# Editing a minibinder against a DUF1998 domain-containing protein

Our target was a DUF1998 domain-containing protein from Thiolapillus sp., possibly just one domain of it. The site ran along a strand and took in neighboring loops and helices. Every structure and binding outcome here was predicted by computer, and none was measured.

The target sequence: MLLGASLYTDIFELQLCEPETGNAISPFQAYSIAVVLRRALCRSIGIEQDEIGIHTEASRGPKGESARSIFLYDTASGGAGYVTQVAWQLPALLEEAAKLLECHCDKACQACLLTHDTQHHIELLDRRAAQSLLSANYLDALRLPNEVKICVLRTQTCLLPPIRGL

The 65-residue starting binder: MEDEEEYELEVIEEQIVIEGDKDRPFTAIYRKIRLRSPDGKSKIFNLFILARLSSGRPPLRLIEQ

Folding the sequences together gives this model.
């Protein structure tokens, strides 16, 4: 059966990089973070995980650089507004995602990353790779206030306030 | 009280890109952050995050089996 070919819905796209290199995150990191971010969203707003679809792929950043995108999308035709919540809560959801990655398993289990849909992509599930990306230092770096940057930097283009919590 | 943060964090470079395209707005932040450990070593974290909201067809592959 063909799924998603006619779906028109709400879509949230996220791109991140490896902090030590600045390179695009790996396919393992992207998919594993997408799974746990979906779980964090669903817990936050009280919906089932089958209300949110996941896709990841190689992409490009705003300057044309190599990147990897995480897409979360509502599975309801016409959208239900669920993934729009991610944009408003992103730092808190990433912190919750990091907590959800705390597990005793090696790469994935039913307590963390395995669900009925992710079992078909087991080769992309790597809890530890995702956890190492969402380290305490990384999450702290997301929350640094913008006024700290005045010491060192040129803000290029900005006409909106920073995202709250970033 | 926090766990002693092993590292002091300092933003040494930041660029914010905001695209106001009505159809596909996004915000992207690039930061370089110096982490200094208590023993005087330092390293650079490269932070990048892009968030985009849109409406449309998800980028899906058709699966025949």
């Amino acid at each position: 059966m063909l799924l998603g070919a006619s779906l028109y819905t709400d879509i949230f796209e996220l791109q991140l990089c490896e902090p030590e290199t600045g390179n695009a995150i790996s396919p393992f990191q992207a998919y594993s973070i997408a799974v746990v971010l979906r779980r964090a969203l669903c817990r936050s707003i009280g919906i089932e995980q089958d209300e949110i679809g996941i896709h990841t792929e190689a992409s490009r950043g705003p300057k044309g650089e190599s990147a990897r995108s995480i897409f979360l999308y509502d599975t309801a035709s016409g959208g239900a507004g669920y993934v729009t919540q991610v944009a408003w809560q992103l730092p808190a959801l990433l912190e919750e995602a990091a907590k959800l990655l705390e597990c005793h398993c090696d790469k994935a289990c039913q307590a963390c990353l395995l669900t009925h849909d992710t079992q078909h992509h087991i080769e992309l599930l790597d809890r530890r790779a995702a956890q190492s990306l969402l380290s305490a230092n990384y999450l702290d770096a997301l929350r640094l206030p913008n006024e700290v940057k005045i010491c060192v930097l040129r803000t290029q283009t900005c006409l909106l306030p920073p995202i709250r919590g970033l | 009280m926090e766990d002693e943060e092993e590292y002091e964090l300092e933003v040494i470079e930041e660029q914010i890109v905001i695209e106001g395209d009505k159809d596909r707005p996004f915000t992207a932040i690039y930061r370089k952050i110096r982490l200094r450990s208590p023993d005087g070593k330092s390293k650079i974290f490269n932070l990048f995050i892009l968030a985009r909201l849109s409406s449309g067809r998800p980028p899906l592959r058709l699966i025949e089996q």

In the starting model, the binder's third strand made backbone hydrogen bonds along the target from Thr9 to Pro19. Binder side chains reached the target's helix around Tyr138, its loop at Pro62 and its strand residues His55, Phe71 and Tyr73. Each variant was built on, and compared with, the best design up to that point, which we'll call the parent sequence. Substituted residues always belong to the binder.

## V17I and S55K

Val17 grazed the target's Pro62, while Ser55 lay against target Tyr8 and hydrogen-bonded to Asp10. The modeled complex suggested that V17I with S55K tightened binding, and this became the parent sequence. Ile17 remained peripheral, but Lys55 formed a salt bridge with target Asp10, touched Thr9 and hydrogen-bonded to the Gly78 backbone. A long, positive side chain plausibly suited that acidic spot, though it was never tested alone.

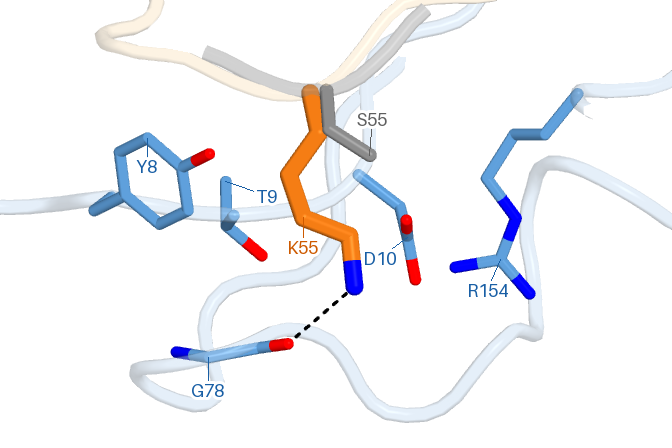
S55K near target Tyr8, Thr9, Asp10 and Gly78, with the old side chain gray, the new one orange and target residues blue. These views use one predicted model apiece and draw its polar contacts as dashes; the discussion ignores those that don't recur across predictions.

## I18E, R31Y and F45Y

Ile18 had no lasting contact, Arg31 hydrogen-bonded to the target backbone at Ala141, Leu142 and Leu144, and Phe45 rested on target Pro19, Asn137 and Tyr138. These substitutions probably impaired binding. Glu18 only brushed the target, Tyr31 traded the hydrogen bonds for contact with target Pro145, and Tyr45 lost target Tyr138. A weaker hold on the helix may explain it.

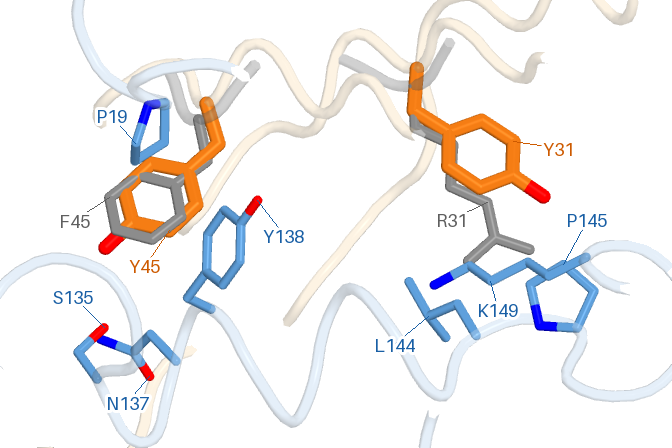
F45Y and R31Y near target Pro19, Asn137, Tyr138, Leu144 and Pro145.

## F45Y, L47P and L53Q

Alongside Phe45, Leu47 sat against target Tyr138, Ala141 and Leu142, while Leu53's partners included target Phe12 and Thr84. The short version for this trio: likely much worse binding. The binder moved, Tyr45 slid toward target Leu144, Pro47 lost Leu142, and Gln53 kept only Thr84. Proline lacks the amide hydrogen used in strand pairing, and glutamine is polar, so either could have disrupted this nonpolar face.

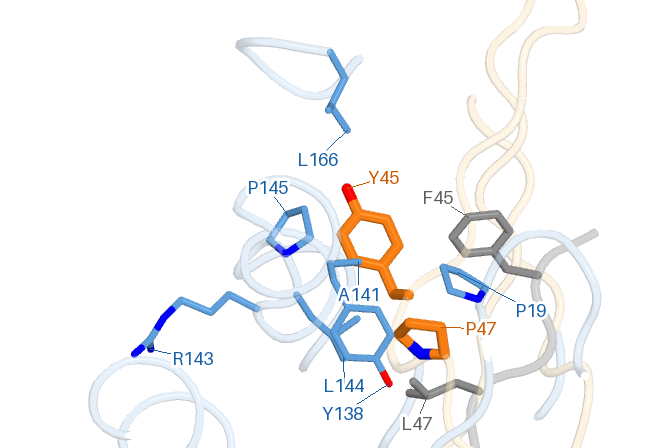
F45Y and L47P near target Pro19, Tyr138, Ala141 and Leu144, with the old binder overlaid on the new pose.

## N46H and G56A

Asn46 hydrogen-bonded to the target's Pro19 backbone through both main chain and side chain, and Gly56 paired with target Thr9. Edited by N46H and G56A, the binder was expected to bind less strongly. Both main-chain bonds survived, but His46 lacked the side-chain bond. Asparagine's compact amide may have fitted that loop better.

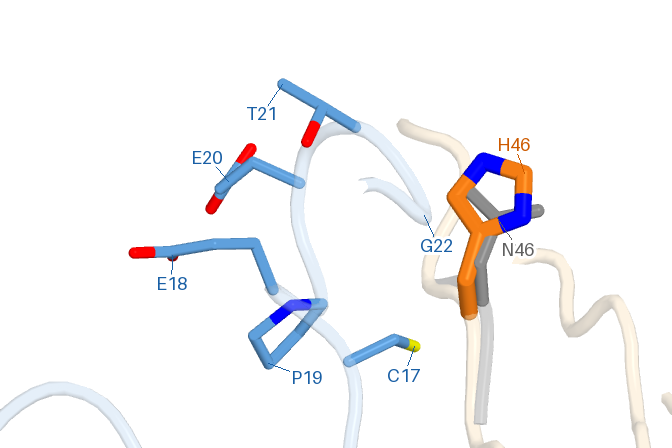
N46H beside target Pro19, Thr21 and Gly22.

## F45M and G56A

Here G56A came with a substitution of Phe45, the ring against target Pro19, Asn137 and Tyr138. The model suggested essentially no change in binding, so the parent sequence stayed. Met45 kept those partners, apparently because a flexible hydrophobic chain could stand in for the ring. Ala56 seemed tolerable too, which pointed to N46H as the previous variant's problem.

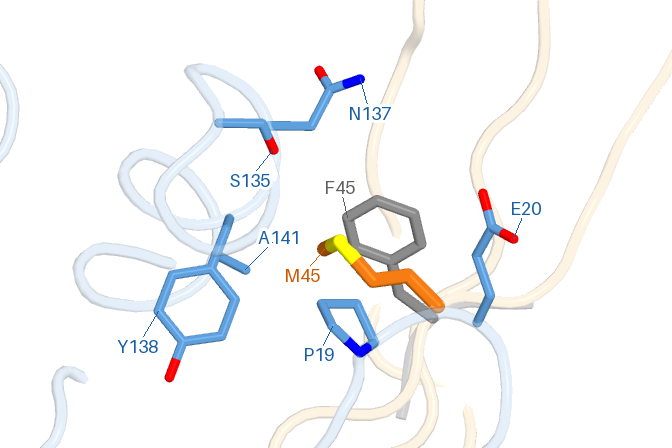
F45M among target Pro19, Asn137 and Tyr138.

## P25S and P59K

Pro25 touched target Val152, and Pro59 lay on target His55 and Phe71. P25S with P59K probably weakened binding. Neither new residue held a contact. Losing the prolines may have cost both nonpolar surface and loop stiffness.

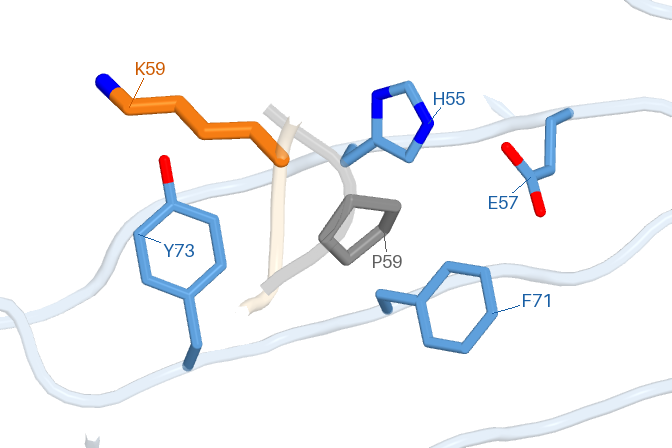
P59K near target His55, Phe71 and Tyr73.

## F26W, S54E and E64L

Phe26 leaned on target Pro62, Ser54 paired with the target's Ile11 backbone, and Glu64 had no regular partner. In short, much worse binding was likely. The model could not place this binder reliably, leaving no contacts to explain why.

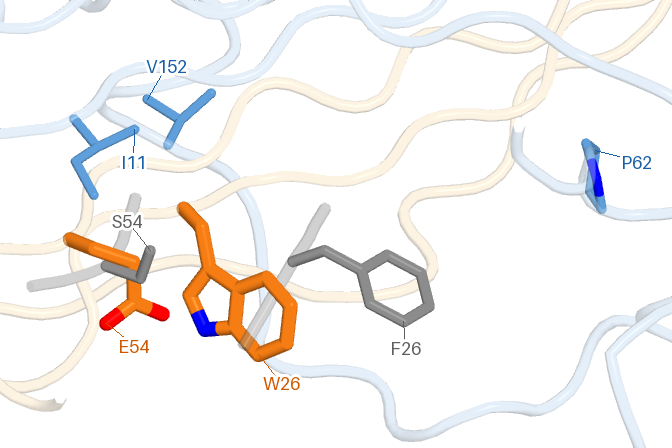
S54E and F26W with target Ile11, Pro62 and Val152.

## Q15E, R52Y and L62F

Gln15 hydrogen-bonded to target Lys63, Arg52 made a backbone bond and a salt bridge with target Glu13, and Leu62 had no settled contact. With Q15E, R52Y and L62F, the binder was predicted to bind more strongly, and this became the parent sequence.

Glu15 now formed a salt bridge with target Lys63. Phe62 settled against target His55, Phe71 and Tyr73, with a backbone hydrogen bond to Tyr73. Tyr52 kept the strand pairing but gave up its salt bridge. The new charge pair and aromatic packing plausibly outweighed that loss, though their shares are unknown.

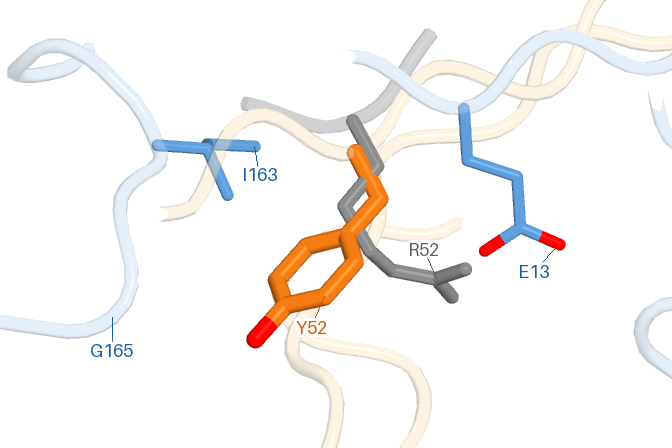
R52Y beside target Glu13.

## T27I and F48S

Thr27 made no persistent contact, whereas Phe48 spanned target Gln15, Leu16, Cys17 and Pro62. The modeled complex suggested far looser binding with T27I and F48S. Ile27 found no partner, and Ser48 reached only target Cys17. Serine was presumably too small to bridge the target's strand and loop.

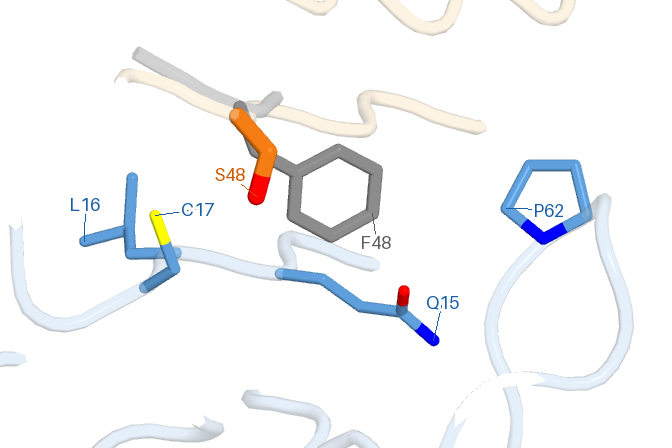
F48S with target Gln15, Leu16, Cys17 and Pro62.

## T27I, F48S and I63L

The same pair returned with a substitution at Ile63, which skimmed target Tyr73. Together they probably impaired binding severely. Leu63 found target Leu2, but Ser48 again held only Cys17. A new contact at the edge evidently could not compensate.

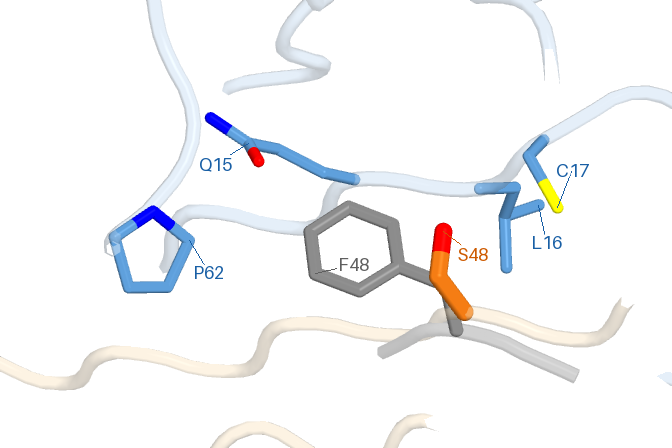
F48S in this variant, with target Gln15, Leu16, Cys17 and Pro62.

## Y30K, S54M and P58V

Tyr30 lay against target Pro62 and Lys63 and hydrogen-bonded to Glu65. Ser54 paired with target Ile11, and Pro58 touched target Thr9 and Ile11. The short version here: likely worse binding. Lys30 made a salt bridge with target Glu65 but lost the ring's packing, perhaps a poor trade. Met54 kept its backbone bond, while Val58 left target Thr9 for Leu7 and Tyr73.

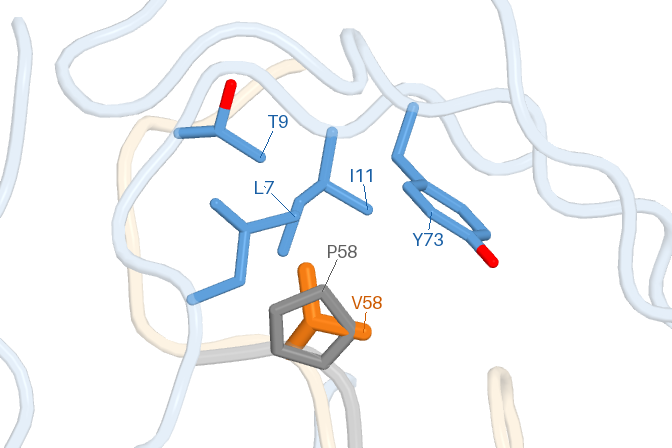
P58V among target Leu7, Thr9, Ile11 and Tyr73.

## G56A and P58V

Both Gly56 and Pro58 sat by target Thr9. Given G56A and P58V, the binder was expected to hold on less strongly. Val58 again gained contacts, including a backbone bond to target Leu7, while binder Arg57 lost its contact there. Since G56A had seemed tolerable, P58V was the likelier cause. Proline's rigidity may have mattered more than the added contacts.

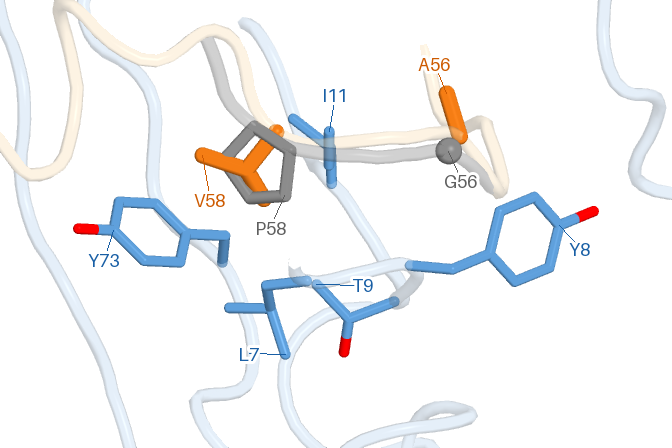
P58V and G56A near target Leu7, Thr9, Ile11 and Tyr73.

## E14M and F62Y

Glu14 had no stable partner, and Phe62 occupied the target's His55, Phe71 and Tyr73 patch. The model suggested that E14M with F62Y loosened binding greatly. The binder repositioned, Met14 just grazed target Val148, and Tyr62 left the patch. The added hydroxyl may have been unwelcome there, but E14M could also have been responsible.

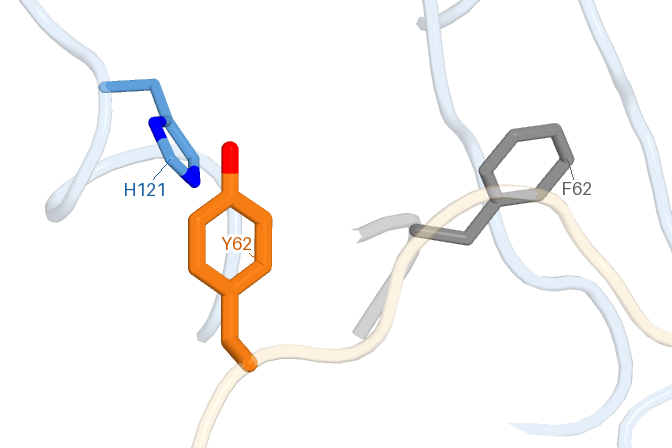
F62Y with target His121, the old binder overlaid on the new pose.

## L9I and E14Y

Leu9 touched target Asp140, and Glu14, again, had no partner. L9I with E14Y probably hurt binding badly. Ile9 met target Leu144 instead, Tyr14 stayed unengaged, and the binder moved, pulling its Tyr30 off the target's Pro62 loop. The local contacts did not explain so large an effect.

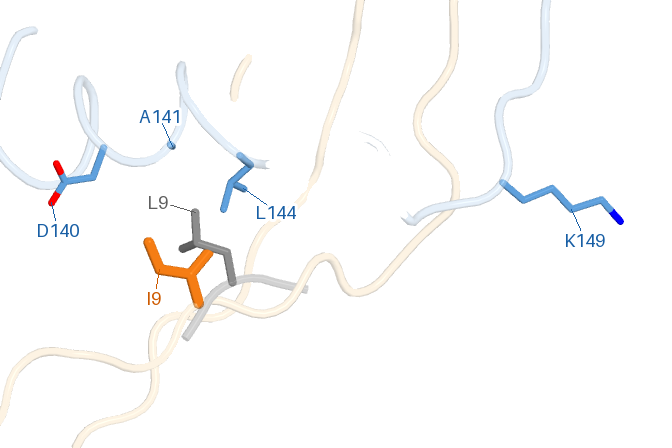
L9I near target Asp140, Ala141 and Leu144.

## Y30L and F48L

The rings of Tyr30 and Phe48 both met target Pro62. For Y30L with F48L, the verdict was likely much worse binding. In an altered pose, Leu30 lacked the hydrogen bond to target Glu65, and Leu48 lost target Gln15 and Leu16. Hydrophobicity alone seemed insufficient without the reach of the rings.

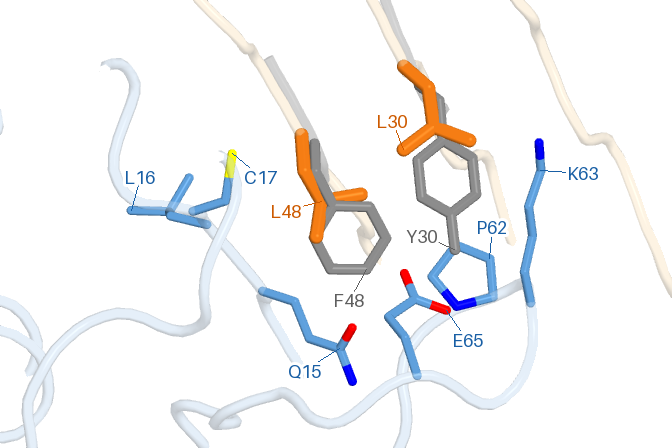
F48L and Y30L near target Gln15, Leu16, Cys17, Pro62, Lys63 and Glu65.

## E14Q, F26L and L35K

Glu14 was free, Phe26 touched target Pro62, and Leu35 touched target Asn137. With these substitutions, the binder was predicted to bind less strongly. It changed position, and although Gln14 and Lys35 gained hydrogen bonds to target Asn146 and Asn137 respectively, binder Leu26 and Tyr30 both lost Pro62. Every variant replacing Glu14 moved this way, hinting at an indirect role for that residue.

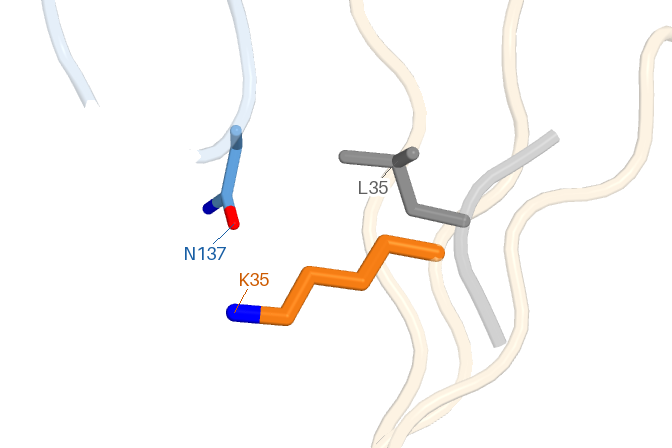
L35K beside target Asn137.

## Y30R and L47I

Tyr30 held the target's Pro62 loop, and Leu47 lay against target Tyr138 and Leu142. The modeled complex suggested looser binding with Y30R and L47I. As the binder shifted, Ile47 kept its partners and added target Ala141, but Arg30 held nothing. The missing tyrosine was again a reasonable suspect.

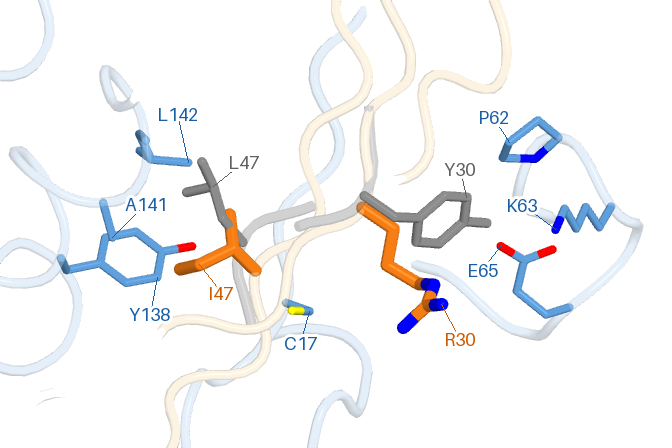
L47I and Y30R near target Pro62, Lys63, Glu65, Tyr138 and Leu142.

## E4R, F45I and L50P

Glu4 touched target Ala136, Phe45 bridged target Pro19 and the helix, and Leu50 lay on target Glu13, Gln15 and Pro62. These substitutions probably impaired binding heavily. The binder sat differently, with Arg4 salt-bridged to target Asp140, Ile45 touching only Pro19, and Pro50 off Glu13. Proline may have distorted the pairing strand, and isoleucine may have lacked methionine's reach.

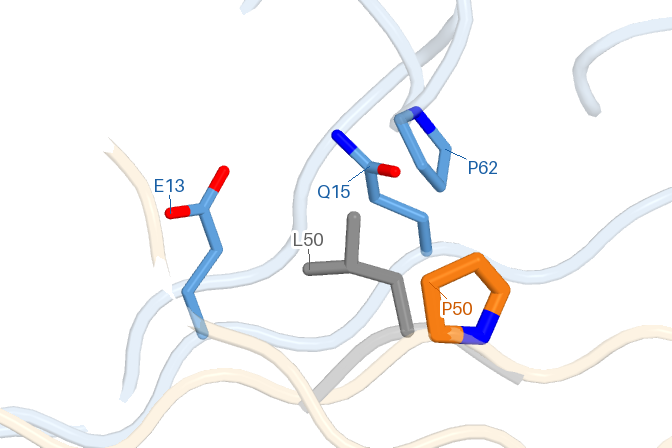
L50P beside target Glu13, Gln15 and Pro62.

## L50F and S54G

Leu50 and Ser54 paired with the target's backbone at Gln15 and Ile11. The short version for L50F with S54G: likely worse binding. Both positions kept their partners, so their own contacts offered no explanation. Phenylalanine may have crowded its neighbors, or glycine may have made the strand too flexible.

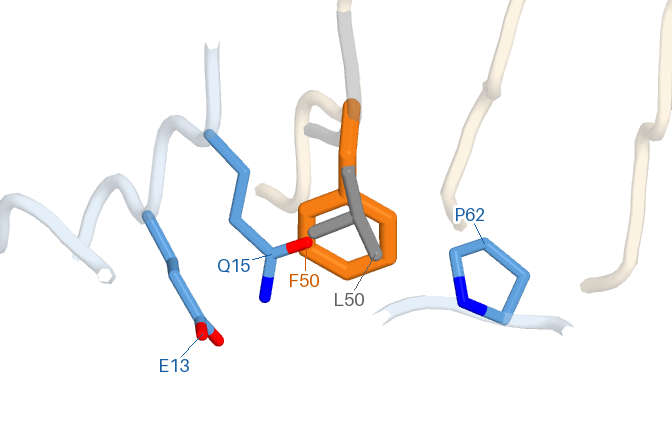
L50F beside target Glu13, Gln15 and Pro62.

## The resulting design

The best design overall carried V17I and S55K together with Q15E, R52Y and L62F. Its interface was modeled with confidence, and it was predicted to bind better than the starting binder.

Its sequence: MEDEEEYELEVIEEEIIIEGDKDRPFTAIYRKIRLRSPDGKSKIFNLFILAYLSKGRPPLRFIEQ

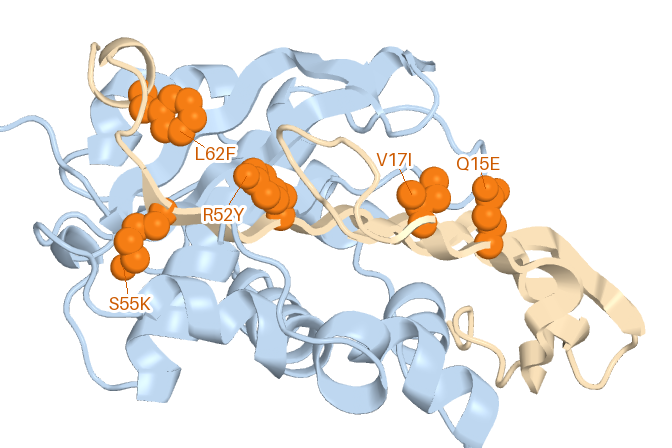
The whole final complex, with the target pale blue, the binder pale orange and side chains that differ from the start as orange spheres.

## What this target wants

The predictions favored an intact binder strand from Asn46 to Gly56, paired with the target's backbone. Along it, they favored a large aromatic at Phe48 to reach target Pro62, a small amide at Asn46, and hydrophobic side chains at Leu47, Leu50 and Leu53. At position 45, phenylalanine or methionine served against target Pro19 and Tyr138.

Around that strand, the predictions favored binder Tyr30 and Phe26 on the target's Pro62 loop, and binder Phe62 on the patch of His55, Phe71 and Tyr73. They also favored complementary charges: binder Lys55 facing target Asp10, and binder Glu15 facing target Lys63.

They argued against putting proline into the pairing strand, removing the binder's loop prolines, shrinking its interface rings or replacing its Glu14. Since substitutions always came in groups, these preferences remain inferences. Still, a new contact was often not enough when a variant also disturbed the existing packing.